The target was the bacterial ribonuclease P protein component.

Target sequence: MLARANRIVRADDYRTTVRRGRKSGTAHSVVYVRRRDDGMVRFGFIVAKTVGNAVVRNTVRRRLKGVCHELLPTLPPGVDVVIRALPGSPDVAWSTLLTDISEVVDRGVRA

Starting nanobody, numbered sequentially rather than by an antibody scheme: DVQLVESGGGLVQPGGSLRLSCAASGFNSDIKAMGWFRQAPGKEREFIGSINLKYGIKFYAVSEKGRFTISRDNSKNTLYLQMNSLRPEDTAVYYCAAISVSSGGGRLYYWGQGTLVTVSS

In silico complex, binder last:
Amino acid sequence: MLARANRIVRADDYRTTVRRGRKSGTAHSVVYVRRRDDGMVRFGFIVAKTVGNAVVRNTVRRRLKGVCHELLPTLPPGVDVVIRALPGSPDVAWSTLLTDISEVVDRGVRA
Amino acid sequence: DVQLVESGGGLVQPGGSLRLSCAASGFNSDIKAMGWFRQAPGKEREFIGSINLKYGIKFYAVSEKGRFTISRDNSKNTLYLQMNSLRPEDTAVYYCAAISVSSGGGRLYYWGQGTLVTVSS
């Protein structure tokens, strides 16, 4: 379970991460990574109506939170990650979701 | 009891290579990752890289740019750091860490005693 302190909740933080962060894409997601000097690792999720109905969107959001929970212990401090789900993301296998997001987050952290 | 014992440090010339080992034991189910950190004299402890224990996913610090590689031997519960193209600025005490996540979302670290790496002519 992804703790509240590891979630981006403020609109300003979402906007800053999308505008100032490093953008990378996969077939199913767009990922924005922003480094801060220090502090908690935080994750934000954007799952628009184009992804599916409410049930589908909640499922995608839950799966992405699960991926981020697995990445959390390995990331350096002061990282904000926003993940935008694309149409097609509901059909992606867990292992593919984990692998693809891990790779683009790693690139964003290193950049 | 979580125990981490680093070894393999020593004196090496610039451009050389060194492989550090970290023997781990006593892990509880809350330990999710292992990593390498280093601390040069007068500086704060610096993240080098980490590996997720369940999936083997790795993350590295920008400053290393492919010179350092983390690997793990699951059968021996040993973490490795292969360091290539060493430079004098790599001189530091290198620490192995086991990493868990608290209920509040913070990372909790268990540290080894460290192994000294000196890069000098």

All structures and binding changes described here were predicted by computation, not observed in experiments.

The first mutant changed serine 103 to isoleucine in the binder's CDR3 loop, and was predicted to be binding-neutral. Both side chains only grazed the target's Ala3, so the added hydrocarbon probably had little surface to bury against. Nearby, the binder's Arg107 stopped resting on target Leu72. The starting design remained the parent, the best design so far and the basis for the next mutant.

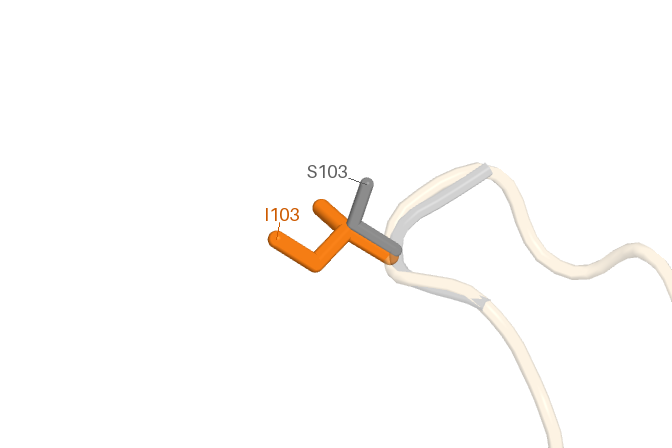
Serine 103 to isoleucine, with the old side chain gray and the new one orange; target residues, blue in close-ups, are too distant to appear here. In every panel, a dashed line is a polar contact in that particular model; some don't hold up in repeat predictions, and the text doesn't count them.

Benchmarked against the parent, the mutant with asparagine 52 to aspartate in CDR2 ranked about equally for predicted binding. Asn52 had formed a hydrogen bond to the backbone of target Glu70. Aspartate lost that bond and put a negative charge near the same glutamate. Both changes would normally be unfavorable, so the contacts did not explain the tolerance. The parent was kept.

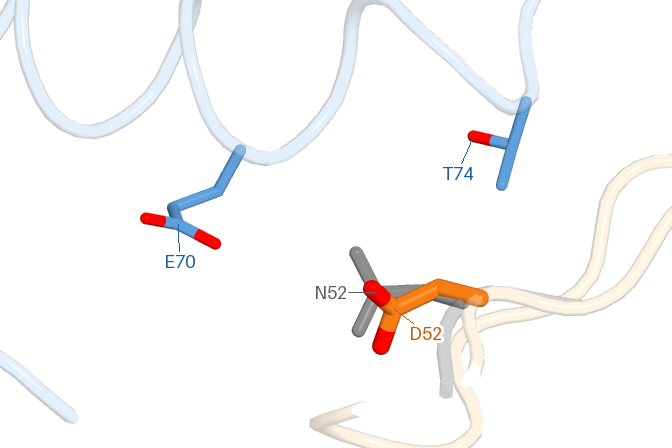
Asparagine 52 to aspartate, beside target Glu70 and Thr74.

The modelled effect of valine 101 to phenylalanine, in CDR3, was strongly detrimental to binding. The ring lay against target Leu72 and Pro73, as valine had, but its binder neighbors suffered: Ile99 came away from target Pro73, and Arg107 lost its packing with target Leu72. New contacts from binder Ala33 and Asn52 to target Thr74, and a salt bridge from binder Lys54 to target Glu70, did not compensate. The ring was probably too bulky to fit without displacing its surroundings, and valine stayed.

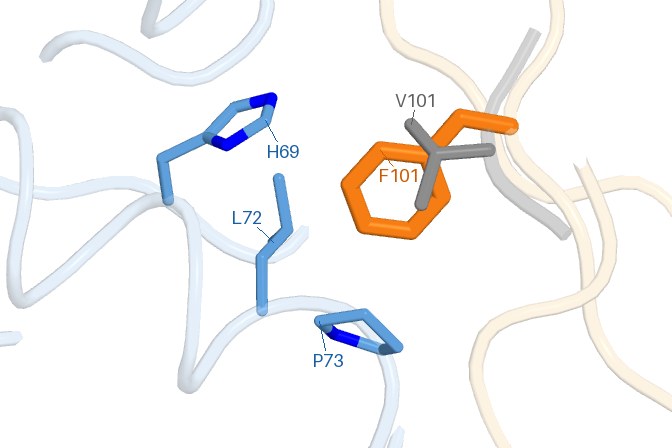
Valine 101 to phenylalanine, with target His69, Leu72 and Pro73.

Changing glycine 105 to isoleucine, also in CDR3, was a predicted loss for binding. The backbone of Gly105 had made a hydrogen bond to target Asn6, whereas isoleucine found no lasting contact with the target. Glycine can adopt backbone angles that strain other residues, and the loop may have needed that freedom. The mutant was dropped despite new contacts from binder Phe47, Asn52 and Val101 to target Pro77, Thr74 and His69, respectively.

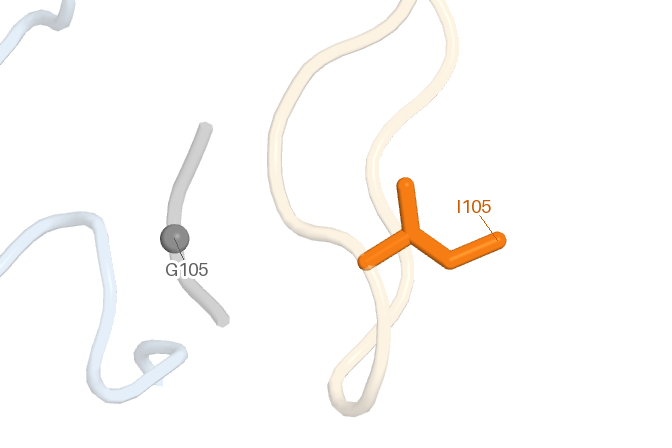
Glycine 105 to isoleucine, with the old binder superimposed on the new pose and no target residue near enough to draw.

With serine 50 changed to glutamine in CDR2, the next mutant ranked below the parent for computed binding. Ser50 had sat against target Thr74 and hydrogen-bonded to its backbone. Glutamine preserved the touch but not the bond, and packing was also lost between binder Phe47 and target Pro76, and between binder Arg107 and target Leu72. Glutamine is a capable hydrogen-bonding residue, but its polar group probably reached too far for so close a partner. It was not carried forward.

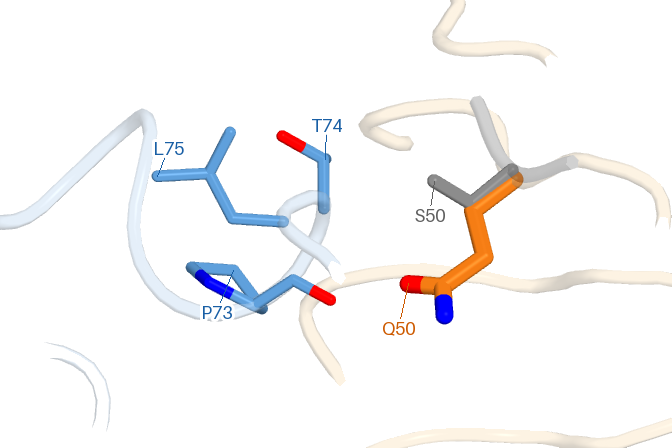
Serine 50 to glutamine, alongside target Pro73, Thr74 and Leu75.

The predicted effect of glycine 105 to alanine on binding was detrimental. As with isoleucine, this CDR3 position lost its backbone hydrogen bond to target Asn6 and no longer held onto the target, although binder Asn52 gained contact with target Thr74. That even a methyl group did this suggested a need for glycine itself, whether for its flexibility or its lack of bulk. Gly105 was retained.

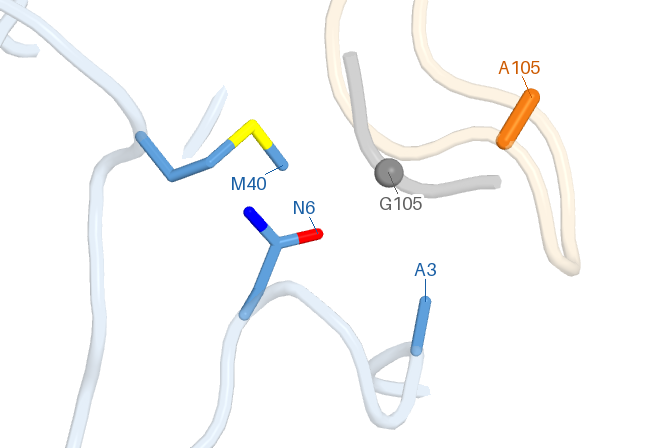
Glycine 105 to alanine, with target Ala3, Asn6 and Met40.

In CDR1, alanine 33 to isoleucine was a large loss for predicted binding. Ala33 had rested against target Pro73, but the mutant could not be placed reliably on the target, so its contacts could not be interpreted. A plausible inference was that the branched side chain needed more room than this close approach allowed. The parent was unchanged.

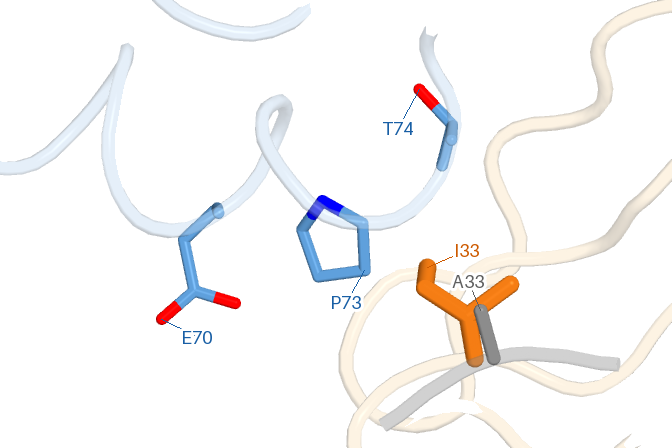
Alanine 33 to isoleucine, with target Glu70, Pro73 and Thr74.

A double mutant, serine 50 to threonine in CDR2 and glycine 106 to alanine in CDR3, ranked above the parent for predicted binding. Threonine kept both the hydrogen bond to the backbone of target Thr74 and the packing against that residue. Ala106, like the glycine before it, only brushed target Met40. Each substitution added a methyl group that might have improved the fit or restrained the local structure, but neither was tested alone, so neither could take the credit. Both passed into the new parent.

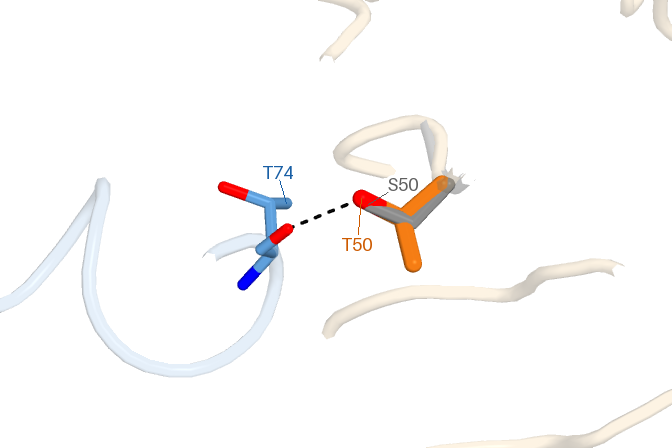
Serine 50 to threonine, next to target Thr74.

The combined effect of isoleucine 51 to threonine and tyrosine 55 to threonine, both in CDR2, was detrimental to modelled binding. Position 51 made only glancing contact with target Thr74 before and after. Tyr55, however, had lain across target Glu70 and Leu98, while the shorter threonine left Glu70 and scarcely reached Leu98. Losing that broad aromatic surface was the likelier cause, though a structural cost at position 51 could not be excluded. A salt bridge from binder Lys54 to target Glu70 again failed to compensate, and both substitutions were discarded.

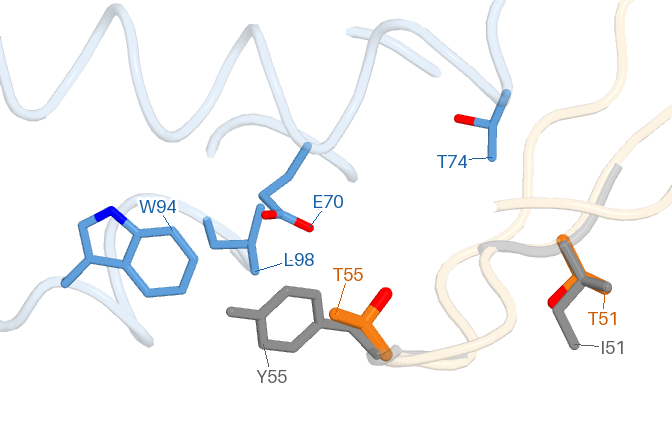
Tyrosine 55 to threonine and isoleucine 51 to threonine, with target Glu70, Thr74, Trp94 and Leu98.

Arginine 107 to glutamine, in CDR3, was a predicted gain for binding. Arginine had hydrogen-bonded to the backbone of target Leu72 and Leu75 while leaning on Leu72. Glutamine kept the bonds without that packing, and binder Phe59 gained contact with target Ser102. Backbone groups do not require a charged partner, so a shorter, neutral amide may have done the same job at a lower cost in shedding water and losing mobility. This mutant became the parent.

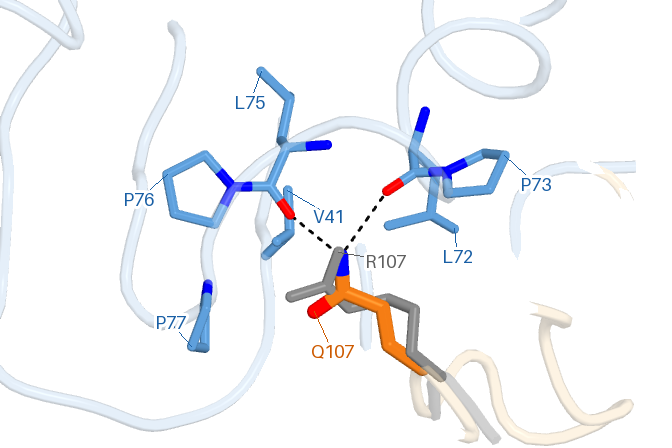
Arginine 107 to glutamine, among target Val41, Leu72, Pro73, Leu75, Pro76 and Pro77.

Compared with this parent, the valine 101 to isoleucine mutant ranked about the same for computed binding. Either CDR3 side chain nestled against target Leu72 and Pro73. Taken with the phenylalanine result, this suggested a site that accepted one extra carbon on a branched aliphatic residue but had no room for a ring. Valine was kept.

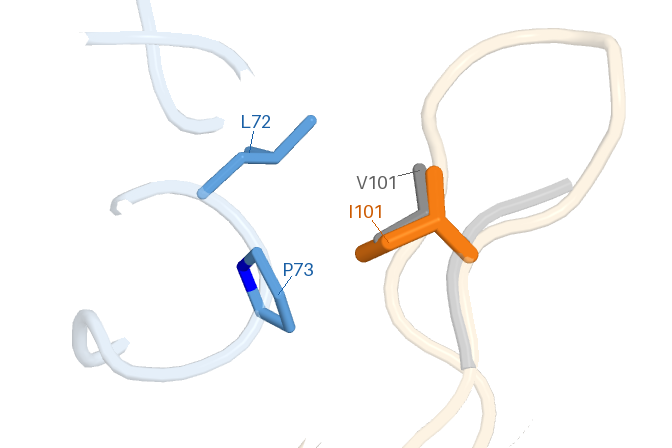
Valine 101 to isoleucine, beside target Leu72 and Pro73.

The predicted effect of leucine 108 to glutamine on binding was neutral. Neither residue at this CDR3 position engaged the target consistently, which probably explained why a polar side chain could replace a hydrophobic one. Binder Phe59 lost its contact with target Ser102 at no evident cost. The substitution was not adopted.

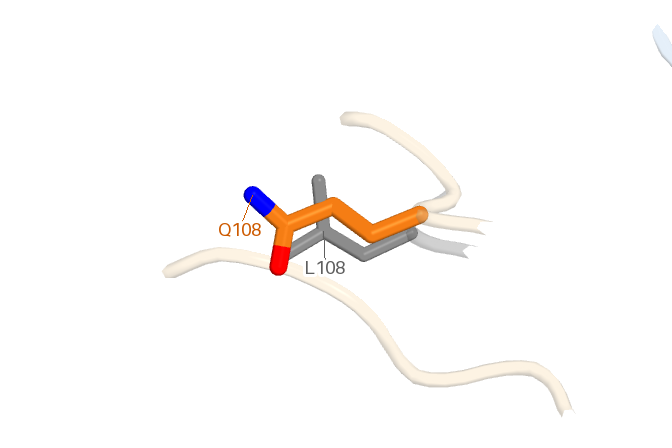
Leucine 108 to glutamine, with no target residue within drawing distance.

Threonine 50 to lysine, in CDR2, was a large predicted loss for binding. Lysine still met target Thr74 but, like glutamine earlier, lacked the hydrogen bond to its backbone. Binder Phe59 also separated from target Val105. A new hydrogen bond from binder Tyr55 to target Trp94 and contact between binder Val62 and target Arg110 did not rescue the mutant. Position 50 appeared to need a short hydroxyl-bearing side chain, and confining a charge there may have added to the penalty. Thr50 stayed.

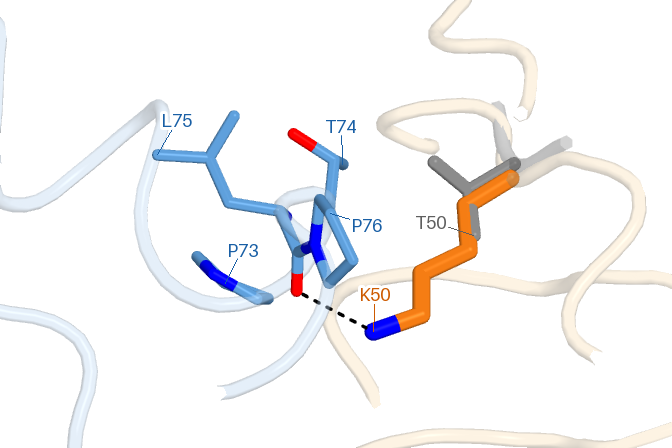
Threonine 50 to lysine, with target Pro73, Thr74, Leu75 and Pro76.

Set against the parent, the serine 103 to arginine mutant ranked about equally for modelled binding and was not retained. Arginine merely skimmed target Ala3, as serine had. Small polar, hydrophobic and charged residues had now behaved alike here, as would be expected of a CDR3 position at the edge of the interface.

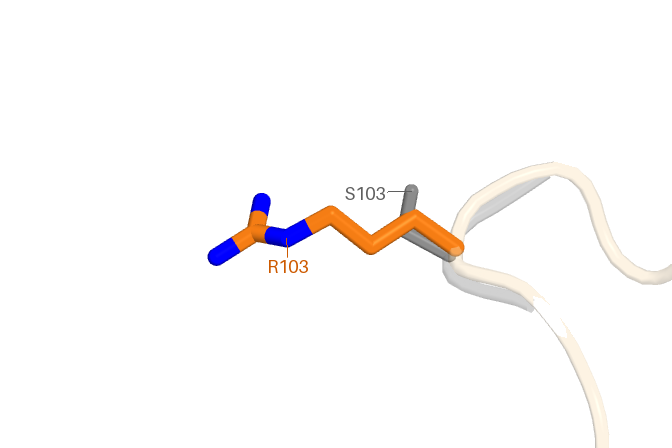
Serine 103 to arginine, with the target too far away to be shown.

The computed effect of alanine 33 to glycine on binding was favorable. In the parent, this CDR1 alanine had pressed against target Pro73 and Thr74, whereas glycine kept only a light touch on Thr74. Binder Gln107 gained a hydrogen bond to the backbone of target Pro73, and binder Ile57 reached target Leu71. Meanwhile, binder Phe59 and Ile99 let go of target Ser102 and Pro73, respectively. Removing the methyl group may have let the surfaces settle together better, an interpretation consistent with the poor result for isoleucine. Gly33 entered the parent.

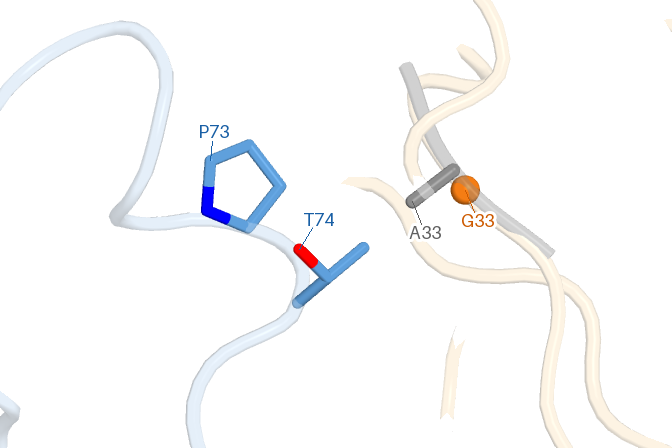
Alanine 33 to glycine, next to target Pro73 and Thr74.

Pairing glycine 33 to alanine in CDR1 with leucine 108 to histidine in CDR3 was a large loss for predicted binding. Ala33 again lay against target Pro73 and Thr74, and binder Phe59 and Ile99 recovered their former contacts. However, binder Gln107 lost its bond to target Pro73, and binder Ile57 and Phe47 parted from target Leu71 and Leu75, respectively. His108, like leucine, made no persistent target contact. The direction agreed with a preference for glycine at position 33, but the loss exceeded the earlier gain, so histidine may have contributed in a way the contacts did not show. Neither substitution was kept.

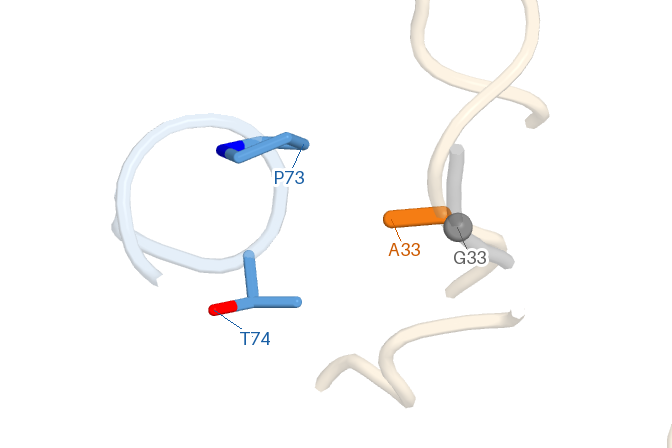
Glycine 33 to alanine, with target Pro73 and Thr74.

The best design overall carried alanine 33 to glycine, serine 50 to threonine, glycine 106 to alanine and arginine 107 to glutamine. It ranked far above the starting nanobody for predicted binding, and its interface was modelled with confidence.

Final sequence: DVQLVESGGGLVQPGGSLRLSCAASGFNSDIKGMGWFRQAPGKEREFIGTINLKYGIKFYAVSEKGRFTISRDNSKNTLYLQMNSLRPEDTAVYYCAAISVSSGGAQLYYWGQGTLVTVSS

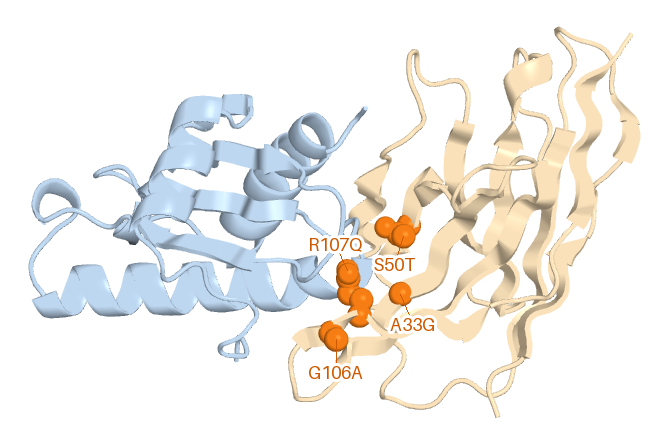
The whole final complex, with the target pale blue, the binder pale orange and the side chains that differ from the start shown as orange spheres.

The predictions favored a binder that fitted closely around the target's stretch from Glu70 to Pro76 and hydrogen-bonded to its backbone. That called for a short hydroxyl side chain at binder position 50, facing target Thr74, and a neutral amide at 107, facing target Leu72, Pro73 and Leu75. Glycine was preferred at 33, apparently for clearance, and at 105, where the backbone reached target Asn6. Position 101 suited a modest branched aliphatic residue.

Around these positions, binder Tyr55, Ile57 and Phe59 covered a largely hydrophobic target surface that included Leu71, Leu75, Leu98 and Val105, while the framework's Phe47 lay against target Leu75 and Pro76. Large aromatic or aliphatic side chains seemed appropriate there, though only Tyr55 was varied, and never alone. Binder position 103 tolerated varied chemistry. The predictions argued against bulk at 33, an aromatic ring at 101, long side chains at 50, replacing glycine at 105 and, less certainly, shrinking the residue at 55.